# A Minibinder Against a Cytochrome c Domain from Hyphomonas

A methionine lay in the middle of the site, offering a flexible, nonpolar side chain between a lysine on one flank and an arginine on the other. It belonged to the target, a cytochrome c domain-containing protein from Hyphomonas. An 82-residue minibinder faced this surface with two helices.

Target sequence: MTLRTLFTGISIATLLGVTMPLVTSAEPQASYGLDDHDKVVRKMTSPKSLYMLKCSGCHRVDGKGAPEAGIPPFPGFIAPLARNPDGRVYIAHVPGIVGSRLSNEQLADVLNYVIDEWAGEDASDTPRFTVEELAELRETPVTNIVEYRRDVVNQLIESGDPVADYPWP

Starting binder: MSKEFRMYLSHIKDLLKAFVSDIKKNGKVDYDMGEMILFKAKNKMKPEDYKELEDAIRSRKSPKKVIEVLKKNVEKLEEELQ

Predicted structure:
């Protein structure tokens, strides 16, 4: 009855000394590699740099997009969209905004940069995005973004506003 | 080179050109933009070209020197994309 305890005690104690190097330094290091992008993004405050990082891959540096690929241009088109209340809800739900992992402060800054750069003379008539508004816009349910965009497009057409080409009008 | 990688390099080139214009307009280097470009270019450019760009930005070289390095890399990327 007592021989079992003596053998297990000795073997366990000896092997535990060997496991110190395993501690796990590798696991935190691997975890760190995945977080480096998020740390860089969270520190960014320049609206132009945020646009270049998060938006310009699709909308391009000059904001002209790729209309043939369904990426609308901003010049001539951003102001009517951003003045429309449903257009503002739509903007807050586009995949590039939803997937950006930007704070509401950073999102307001980048969206206002887009207005400042490409709304032209209409910038003064285009409401600024605020942190408070973005919080409300992002909480507004949009179950089908394609249908929501179509409804906004129809409103803009009815008001005589320019609408960027899109494969799914 | 794949079409997707070619498009990505073309985008990096456009970012470098935009950075040159920004420095010229403001007379100073925007280091947030510099770090964003280094992040996007990492492992996409030739290692020696990336290192030169990294050193110019992170060693706080003069705006004139940063522009020189940016333009040099624009030219190299233009040749690569031909």
């Amino acid at each position: 009855m007592t021989l079992r305890t003596l053998f297990t005690g000795i073997s366990i104690a000896t092997l535990l000394g060997v496991t110190m190097p395993l501690v796990t330094s590798a696991e935190p290091q691997a975890s760190y590699g995945l977080d480096d992008h998020d740390k860089v993004v969270r520190k960014m405050t320049s609206p132009k740099s945020l646009y270049m990082l998060k938006c310009s891959g699709c909308h391009r540096v000059d904001g002209k997009g790729a209309p043939e690929a369904g990426i609308p241009p901003f010049p001539g088109f951003i102001a009517p969209l951003a003045r429309n209340p449903d257009g503002r809800v739509y903007i807050a739900h586009v995949p590039g905004i939803v997937g950006s992992r930007l704070s509401n402060e950073q999102l307001a800054d980048v969206l206002n940069y887009v207005i400042d750069e490409w709304a032209g003379e209409d910038a003064s008539d285009t409401p600024r995005f605020t942190v408070e508004e973005l919080a409300e816009l992002r909480e507004t349910p949009v179950t089908n973004i394609v249908e929501y965009r179509r409804d906004v497009v129809n409103q803009l057409i009815e008001s005589g506003d320019p609408v960027a080409d899109y494969p799914w009008p | 080179m794949s079409k997707e990688f070619r498009m990505y390099l073309s985008h990096i080139k456009d970012l470098l050109k935009a950075f040159v214009s920004d420095i010229k307009k403001n007379g100073k280097v925007d280091y947030d933009m510099g770090e964003m470009i280094l992040f996007k270019a990492k492992n996409k450019m030739k290692p020696e070209d990336y290192k030169e760009l990294e050193d110019a930005i992170r060693s706080r070289k003069s705006p004139k020197k940063v522009i020189e390095v940016l333009k040099k890399n624009v030219e190299k990327l233009e040749e690569e994309l031909q």

All structures and binding outcomes described here were computed, and none was measured.

## The rim of the interface

The first variant carried D14→V, replacing an aspartate in the binder's first helix that formed a salt bridge with target R60. Benchmarked against the starting design, it ranked lower for predicted binding. It could not be placed reliably on the target, though removing a negative charge beside an arginine was a plausible cost.

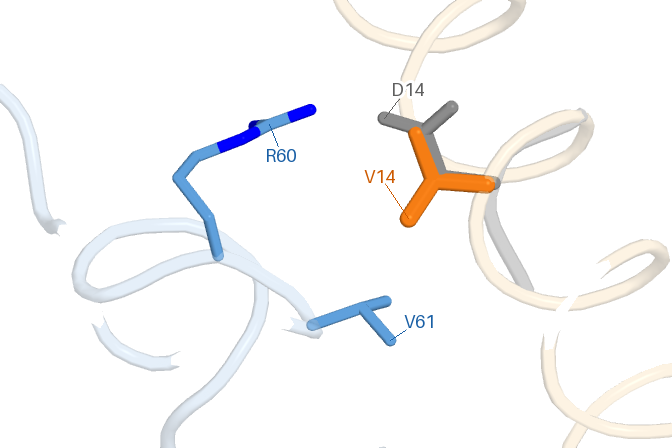
D14→V laid onto the earlier pose near target R60 and V61, with the old side chain gray, the new one orange and target residues blue. Only one of the repeated predictions is pictured each time, with dashes for its possible hydrogen bonds; the discussion ignores those that don't recur across predictions.

A18→I and D30→P came together. Binder A18 only grazed target K48 and V61, while D30, in a binder loop, hydrogen-bonded to target S46. When the pair was introduced into the starting design, predicted binding declined. No dependable bound structure emerged, and neither mutation could be blamed separately.

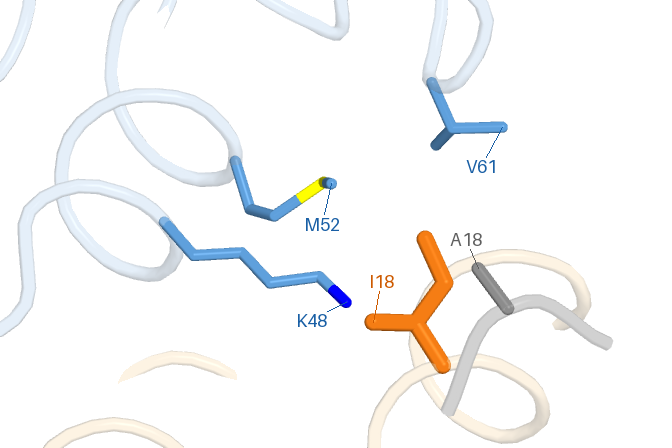
A18→I with target K48, M52 and V61.

D32→G removed a side chain from the binder's second helix, where the aspartate had hydrogen-bonded to the backbone of target T45. It left the design a weaker binder in the prediction. The pose was uncertain, but glycine may have both forfeited that bond and loosened the helix.

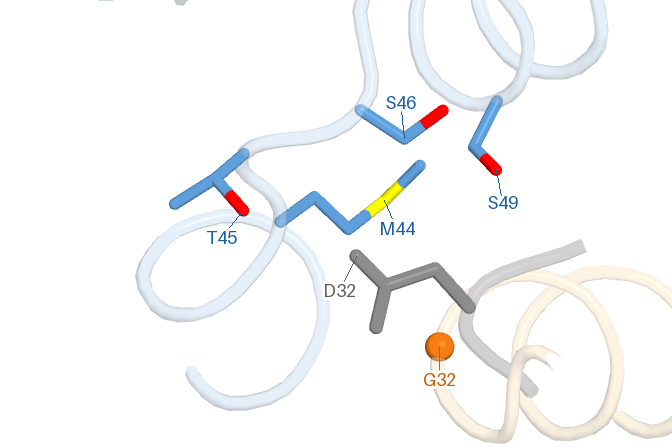
D32→G with target M44, T45, S46 and S49.

L15→Y enlarged a binder leucine that rested against the central methionine, target M52. The computed call was no appreciable difference. The tyrosine's contacts could not be established, and the starting design was retained.

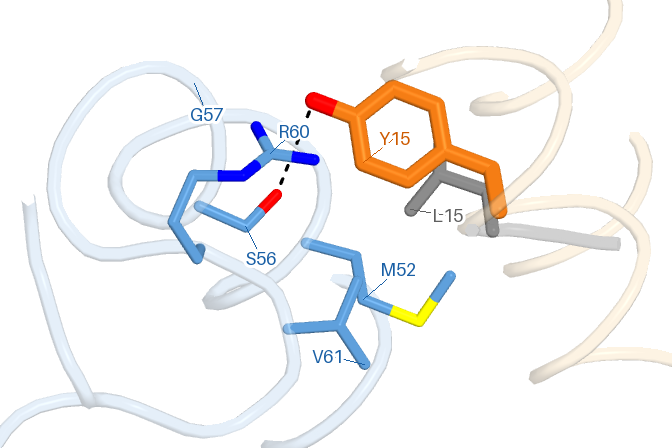
L15→Y with target M52, S56, G57, R60 and V61.

D30→T changed only the binder loop aspartate that bonded to target S46. With threonine swapped in, the design ended up a far stronger predicted binder and became the best design so far. T30 made no lasting contact with the target, but binder M33 now settled against target S49. The benefit may have been indirect, arising from a loop that seated the neighboring helix better.

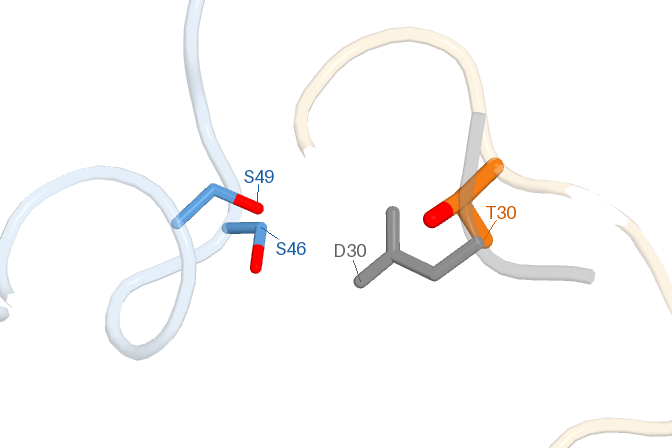
D30→T with target S46 and S49.

## The central patch

M36→S shortened a binder methionine that lay against target M52 and L53. Compared with the best design so far, this variant ranked far higher for predicted binding, and S36 was carried forward with T30. The serine still touched target L53 and added a hydrogen bond to the backbone of target S49. Binder M33 gained contact with target K48 and M52, and binder H11 bonded to the backbone of target S56.

A small polar residue probably let the surfaces fit more closely. The gain came even though binder D14 lost its salt bridge and binder K40 lost a bond to the backbone of target L53.

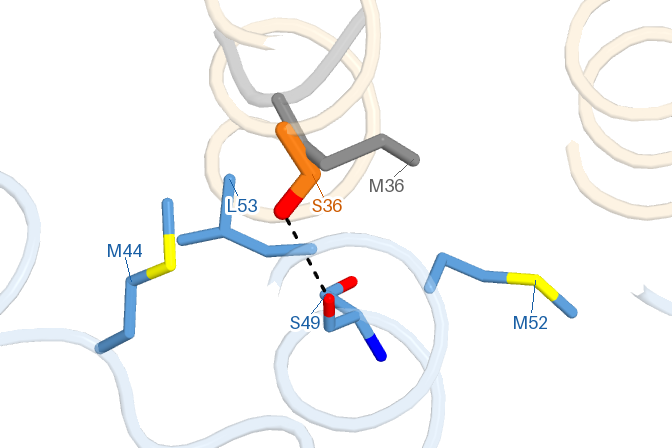
M36→S with target M44, S49, M52 and L53.

M33→Y replaced the binder methionine lying across target K48, S49 and M52. When it was introduced, modelled binding declined sharply. Tyrosine kept the main-chain hydrogen bond to target S49 but no longer packed against that residue, and binder H11 and D32 lost their bonds to the target backbone at S56 and S46, respectively. The hydroxyl-tipped ring may have fitted this spot poorly.

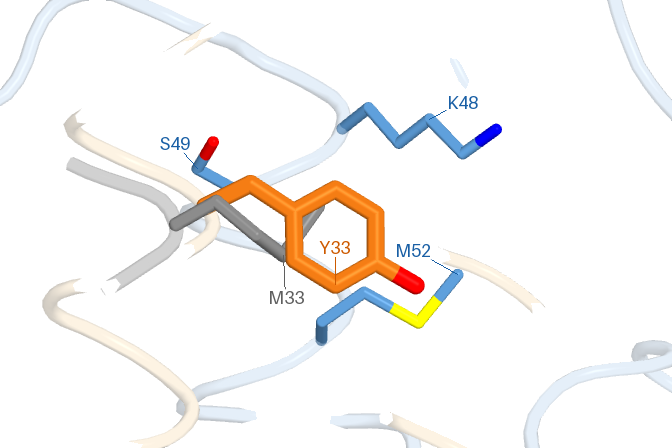
M33→Y with target K48, S49 and M52.

L15→F altered the binder leucine that by now touched both M52 and V61 of the target. It left the design a far weaker predicted binder. Of those partners, phenylalanine kept only M52, and binder F39 drew away from target V40 and V41. A shape mismatch seemed likelier than bulk alone, since tyrosine had been neutral in the starting design.

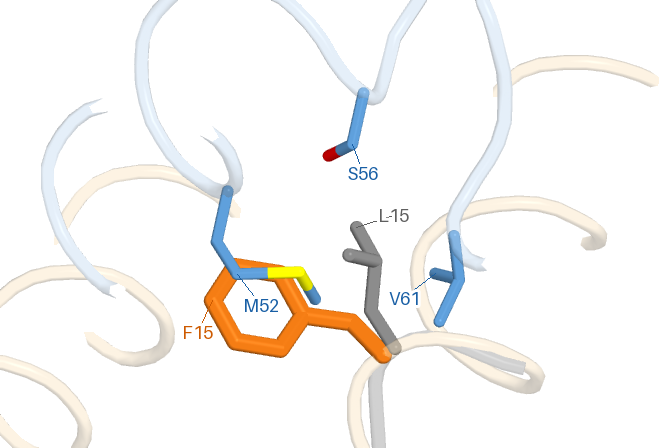
L15→F with target M52, S56 and V61.

L15→S and F39→T together replaced that same leucine and a binder phenylalanine covering target H37, V40, V41 and L53. The predicted verdict was far worse. S15 scarcely reached the leucine's former partners, T39 retained only target H37 and L53, and binder H11 lost its hydrogen bond to target S56. Reduced nonpolar coverage probably hurt, although the share of each mutation was unknown.

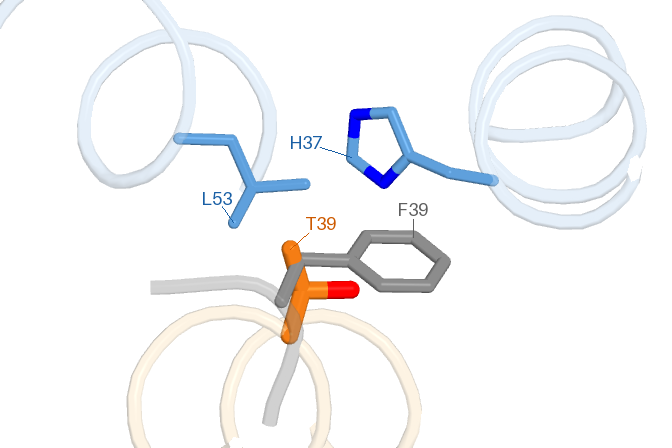
F39→T near target H37 and L53, with the old binder laid onto the new pose.

## Along the binder's second helix

D32→E and M33→F changed adjacent binder residues. D32 had touched target M44 and S46 and bonded to the target backbone at T45 and S46, while M33 spanned target K48, S49 and M52. With both swapped in, the design was expected to bind more strongly, and both were kept.

The binder shifted, bringing E32 against target V40 and K43, and F33 against target M44 and S49. Binder H11 exchanged its bond to the backbone of target S56 for one to the backbone of target M52. The new seating may have supplied the gain, but neither mutation could be credited alone.

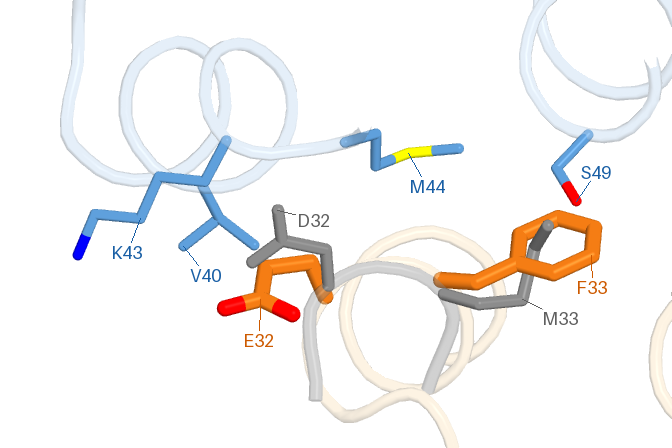
D32→E and M33→F near target V40, K43, M44 and S49, with the old binder laid onto the new pose.

K40→W replaced a binder lysine that leaned on target L53. Benchmarked against the best design so far, the variant ranked higher for computed binding and took its place. W40 hydrogen-bonded to the backbone of target M52 and lay against target G57. Glycine leaves the main chain exposed, which probably suited a broad ring bearing a hydrogen-bond donor.

The pose moved again, and binder H11, L15 and D22 packed against target S56, V61 and K48, respectively. Binder E32 now held the contacts that D32 had made, and binder F33 lay on target K48 and M52.

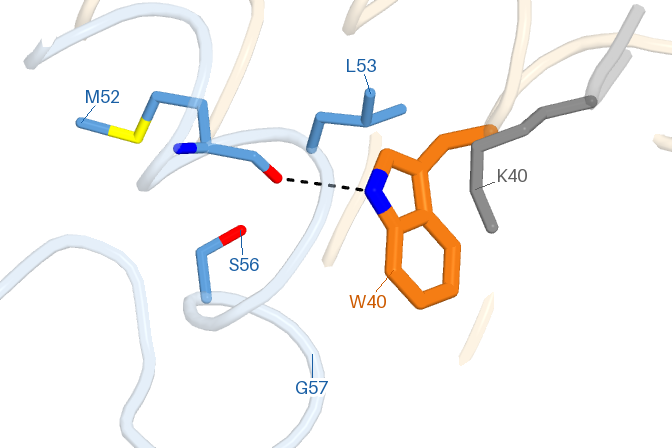
K40→W with target M52, L53, S56 and G57.

## Along the binder's first helix

H11→N changed the binder histidine that hydrogen-bonded to target S56 and nestled against target S56, G57 and R60. When it was introduced, predicted binding fell steeply. Asparagine merely brushed target G57 and R60. Although also able to form hydrogen bonds, it apparently lacked the reach and surface of the imidazole ring.

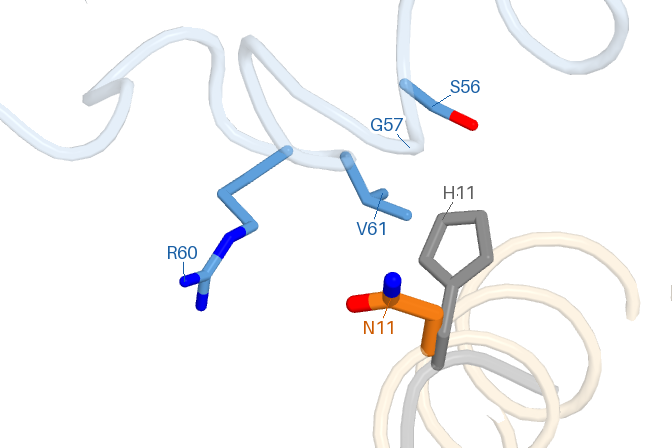
H11→N with target S56, G57, R60 and V61.

L15→G stripped away the binder side chain that met target M52 and V61. It left the design a weaker binder by computation. Glycine made little contact with either, and as the binder shifted, its H11 left target G57. Lost nonpolar packing and a more flexible helix were both plausible causes.

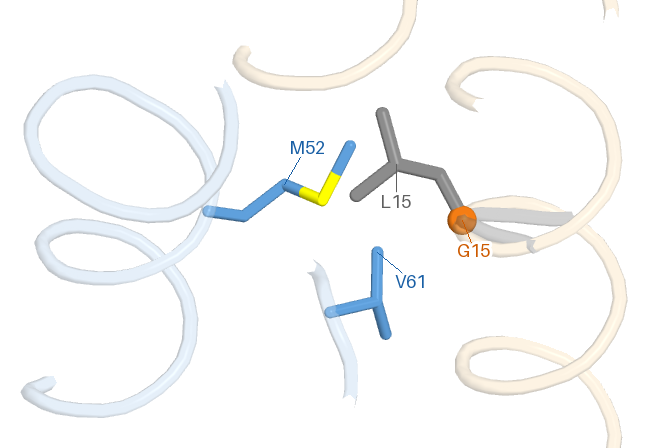
L15→G near target M52 and V61, with the old binder laid onto the new pose.

L15→R put a long, charged side chain in place of the same leucine, beside target M52 and V61. The computed call was far worse. Arginine hydrogen-bonded to target S56 and the backbone of target M52, but the pose moved and binder H11 lost its hold on target S56 and G57. The new bonds appeared to come at the histidine's expense.

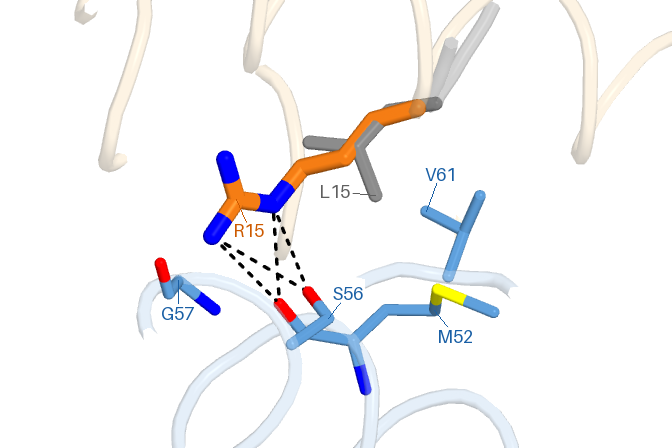
L15→R with target M52, S56, G57 and V61.

## Around target K48 and S49

S36→M restored the binder's original methionine where serine had bonded to the backbone of target S49 and touched target M52 and L53. With it swapped back in, the design ended up a far weaker predicted binder. Methionine kept the packing but lost the hydrogen bond, and the pose shifted. Serine had thus been favored in two different backgrounds, probably for its small size and its hydroxyl.

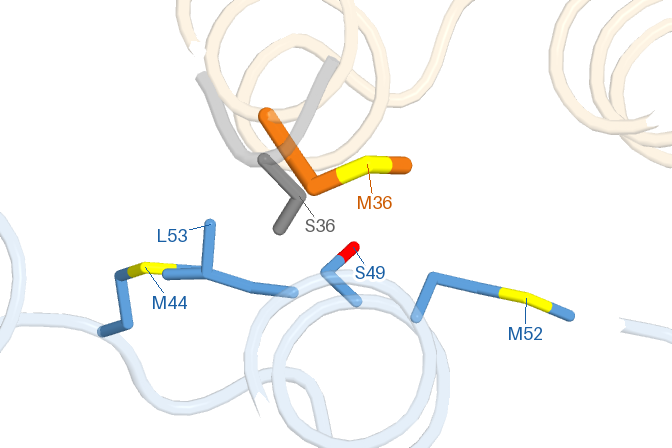
S36→M with target M44, S49, M52 and L53.

E32→K reversed the charge of the binder glutamate that touched target M44 and S46 and bonded to the target backbone at T45 and S46. Against the best design so far, it ranked far lower for predicted binding. The binder adopted a different pose, with its lysine against target P167. A lysine side chain cannot accept hydrogen bonds from backbone amides, which likely explained its departure from the loop.

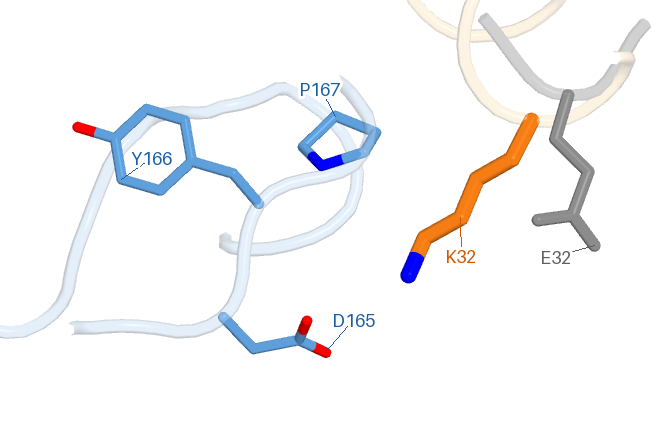
E32→K near target D165, Y166 and P167, with the old binder laid onto the new pose.

D22→G and S36→E were made together, replacing the binder's salt-bridge partner for target K48 and its serine beside target S49. When they were introduced, modelled binding dropped greatly. No trustworthy pose was obtained, so the lost charge pair and crowding by glutamate remained possibilities that could not be separated.

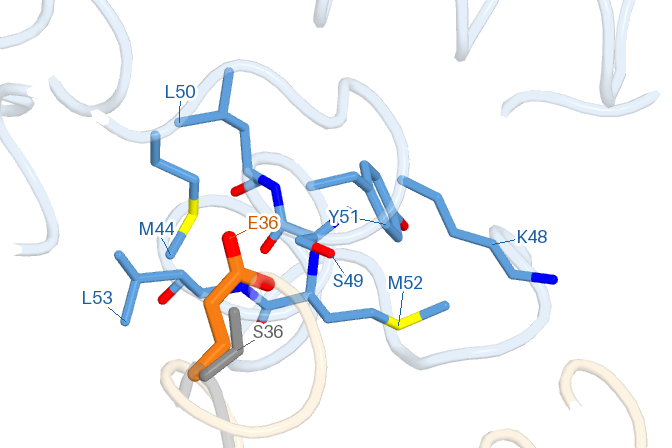
S36→E laid onto the earlier pose, with target M44 and K48 through L53.

F33→R replaced the binder ring resting on target K48 and M52. It left the design a far weaker binder in the prediction. Arginine preserved those contacts and the main-chain bond to target S49, but brought a positive charge close to target K48. Repulsion was the likely penalty, and in the shifted pose binder D14 and D22 no longer packed against target V61 and K48, respectively.

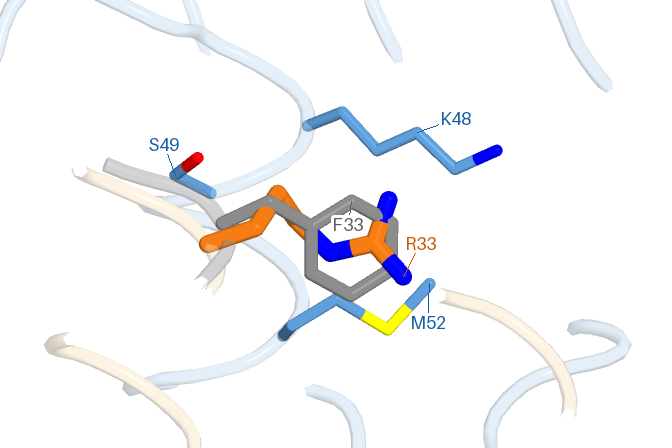
F33→R with target K48, S49 and M52.

## The interface as a whole

The best design overall carried D30→T, D32→E, M33→F, M36→S and K40→W. It ranked far above the start for predicted binding, and its interface was modelled with confidence.

Final binder: MSKEFRMYLSHIKDLLKAFVSDIKKNGKVTYEFGESILFWAKNKMKPEDYKELEDAIRSRKSPKKVIEVLKKNVEKLEEELQ

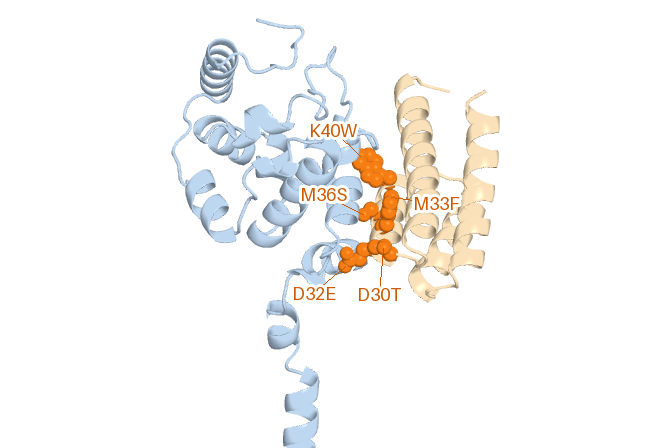
The final complex, with the target pale blue, the binder pale orange and side chains that differ from the start as orange spheres.

On the binder's first helix, the predictions favored histidine at 11 against target S56, G57 and R60, and leucine at 15 over target M52 and V61. Aspartate was preferred to valine at 14. Another aspartate, at 22, paired with target K48, although it was never changed alone. In the binder's loop, threonine was preferred to aspartate at 30 despite making no steady target contact.

On the second helix, the predictions favored side chains that hydrogen-bonded to the target's backbone: an acidic residue at 32 for target T45 and S46, a small serine at 36 for target S49, and tryptophan at 40 for target M52. Phenylalanines at binder positions 33 and 39 supplied nonpolar packing, though their separate contributions were less certain.

The predictions disfavored positive charge at binder positions 15, 32 and 33, long side chains at 36, tyrosine at 33, phenylalanine at 15, and the smaller replacements tried at 11, 15 and 32. Overall, they favored a binder that surrounded target M52 with well-fitted nonpolar groups and met the nearby backbone with polar ones.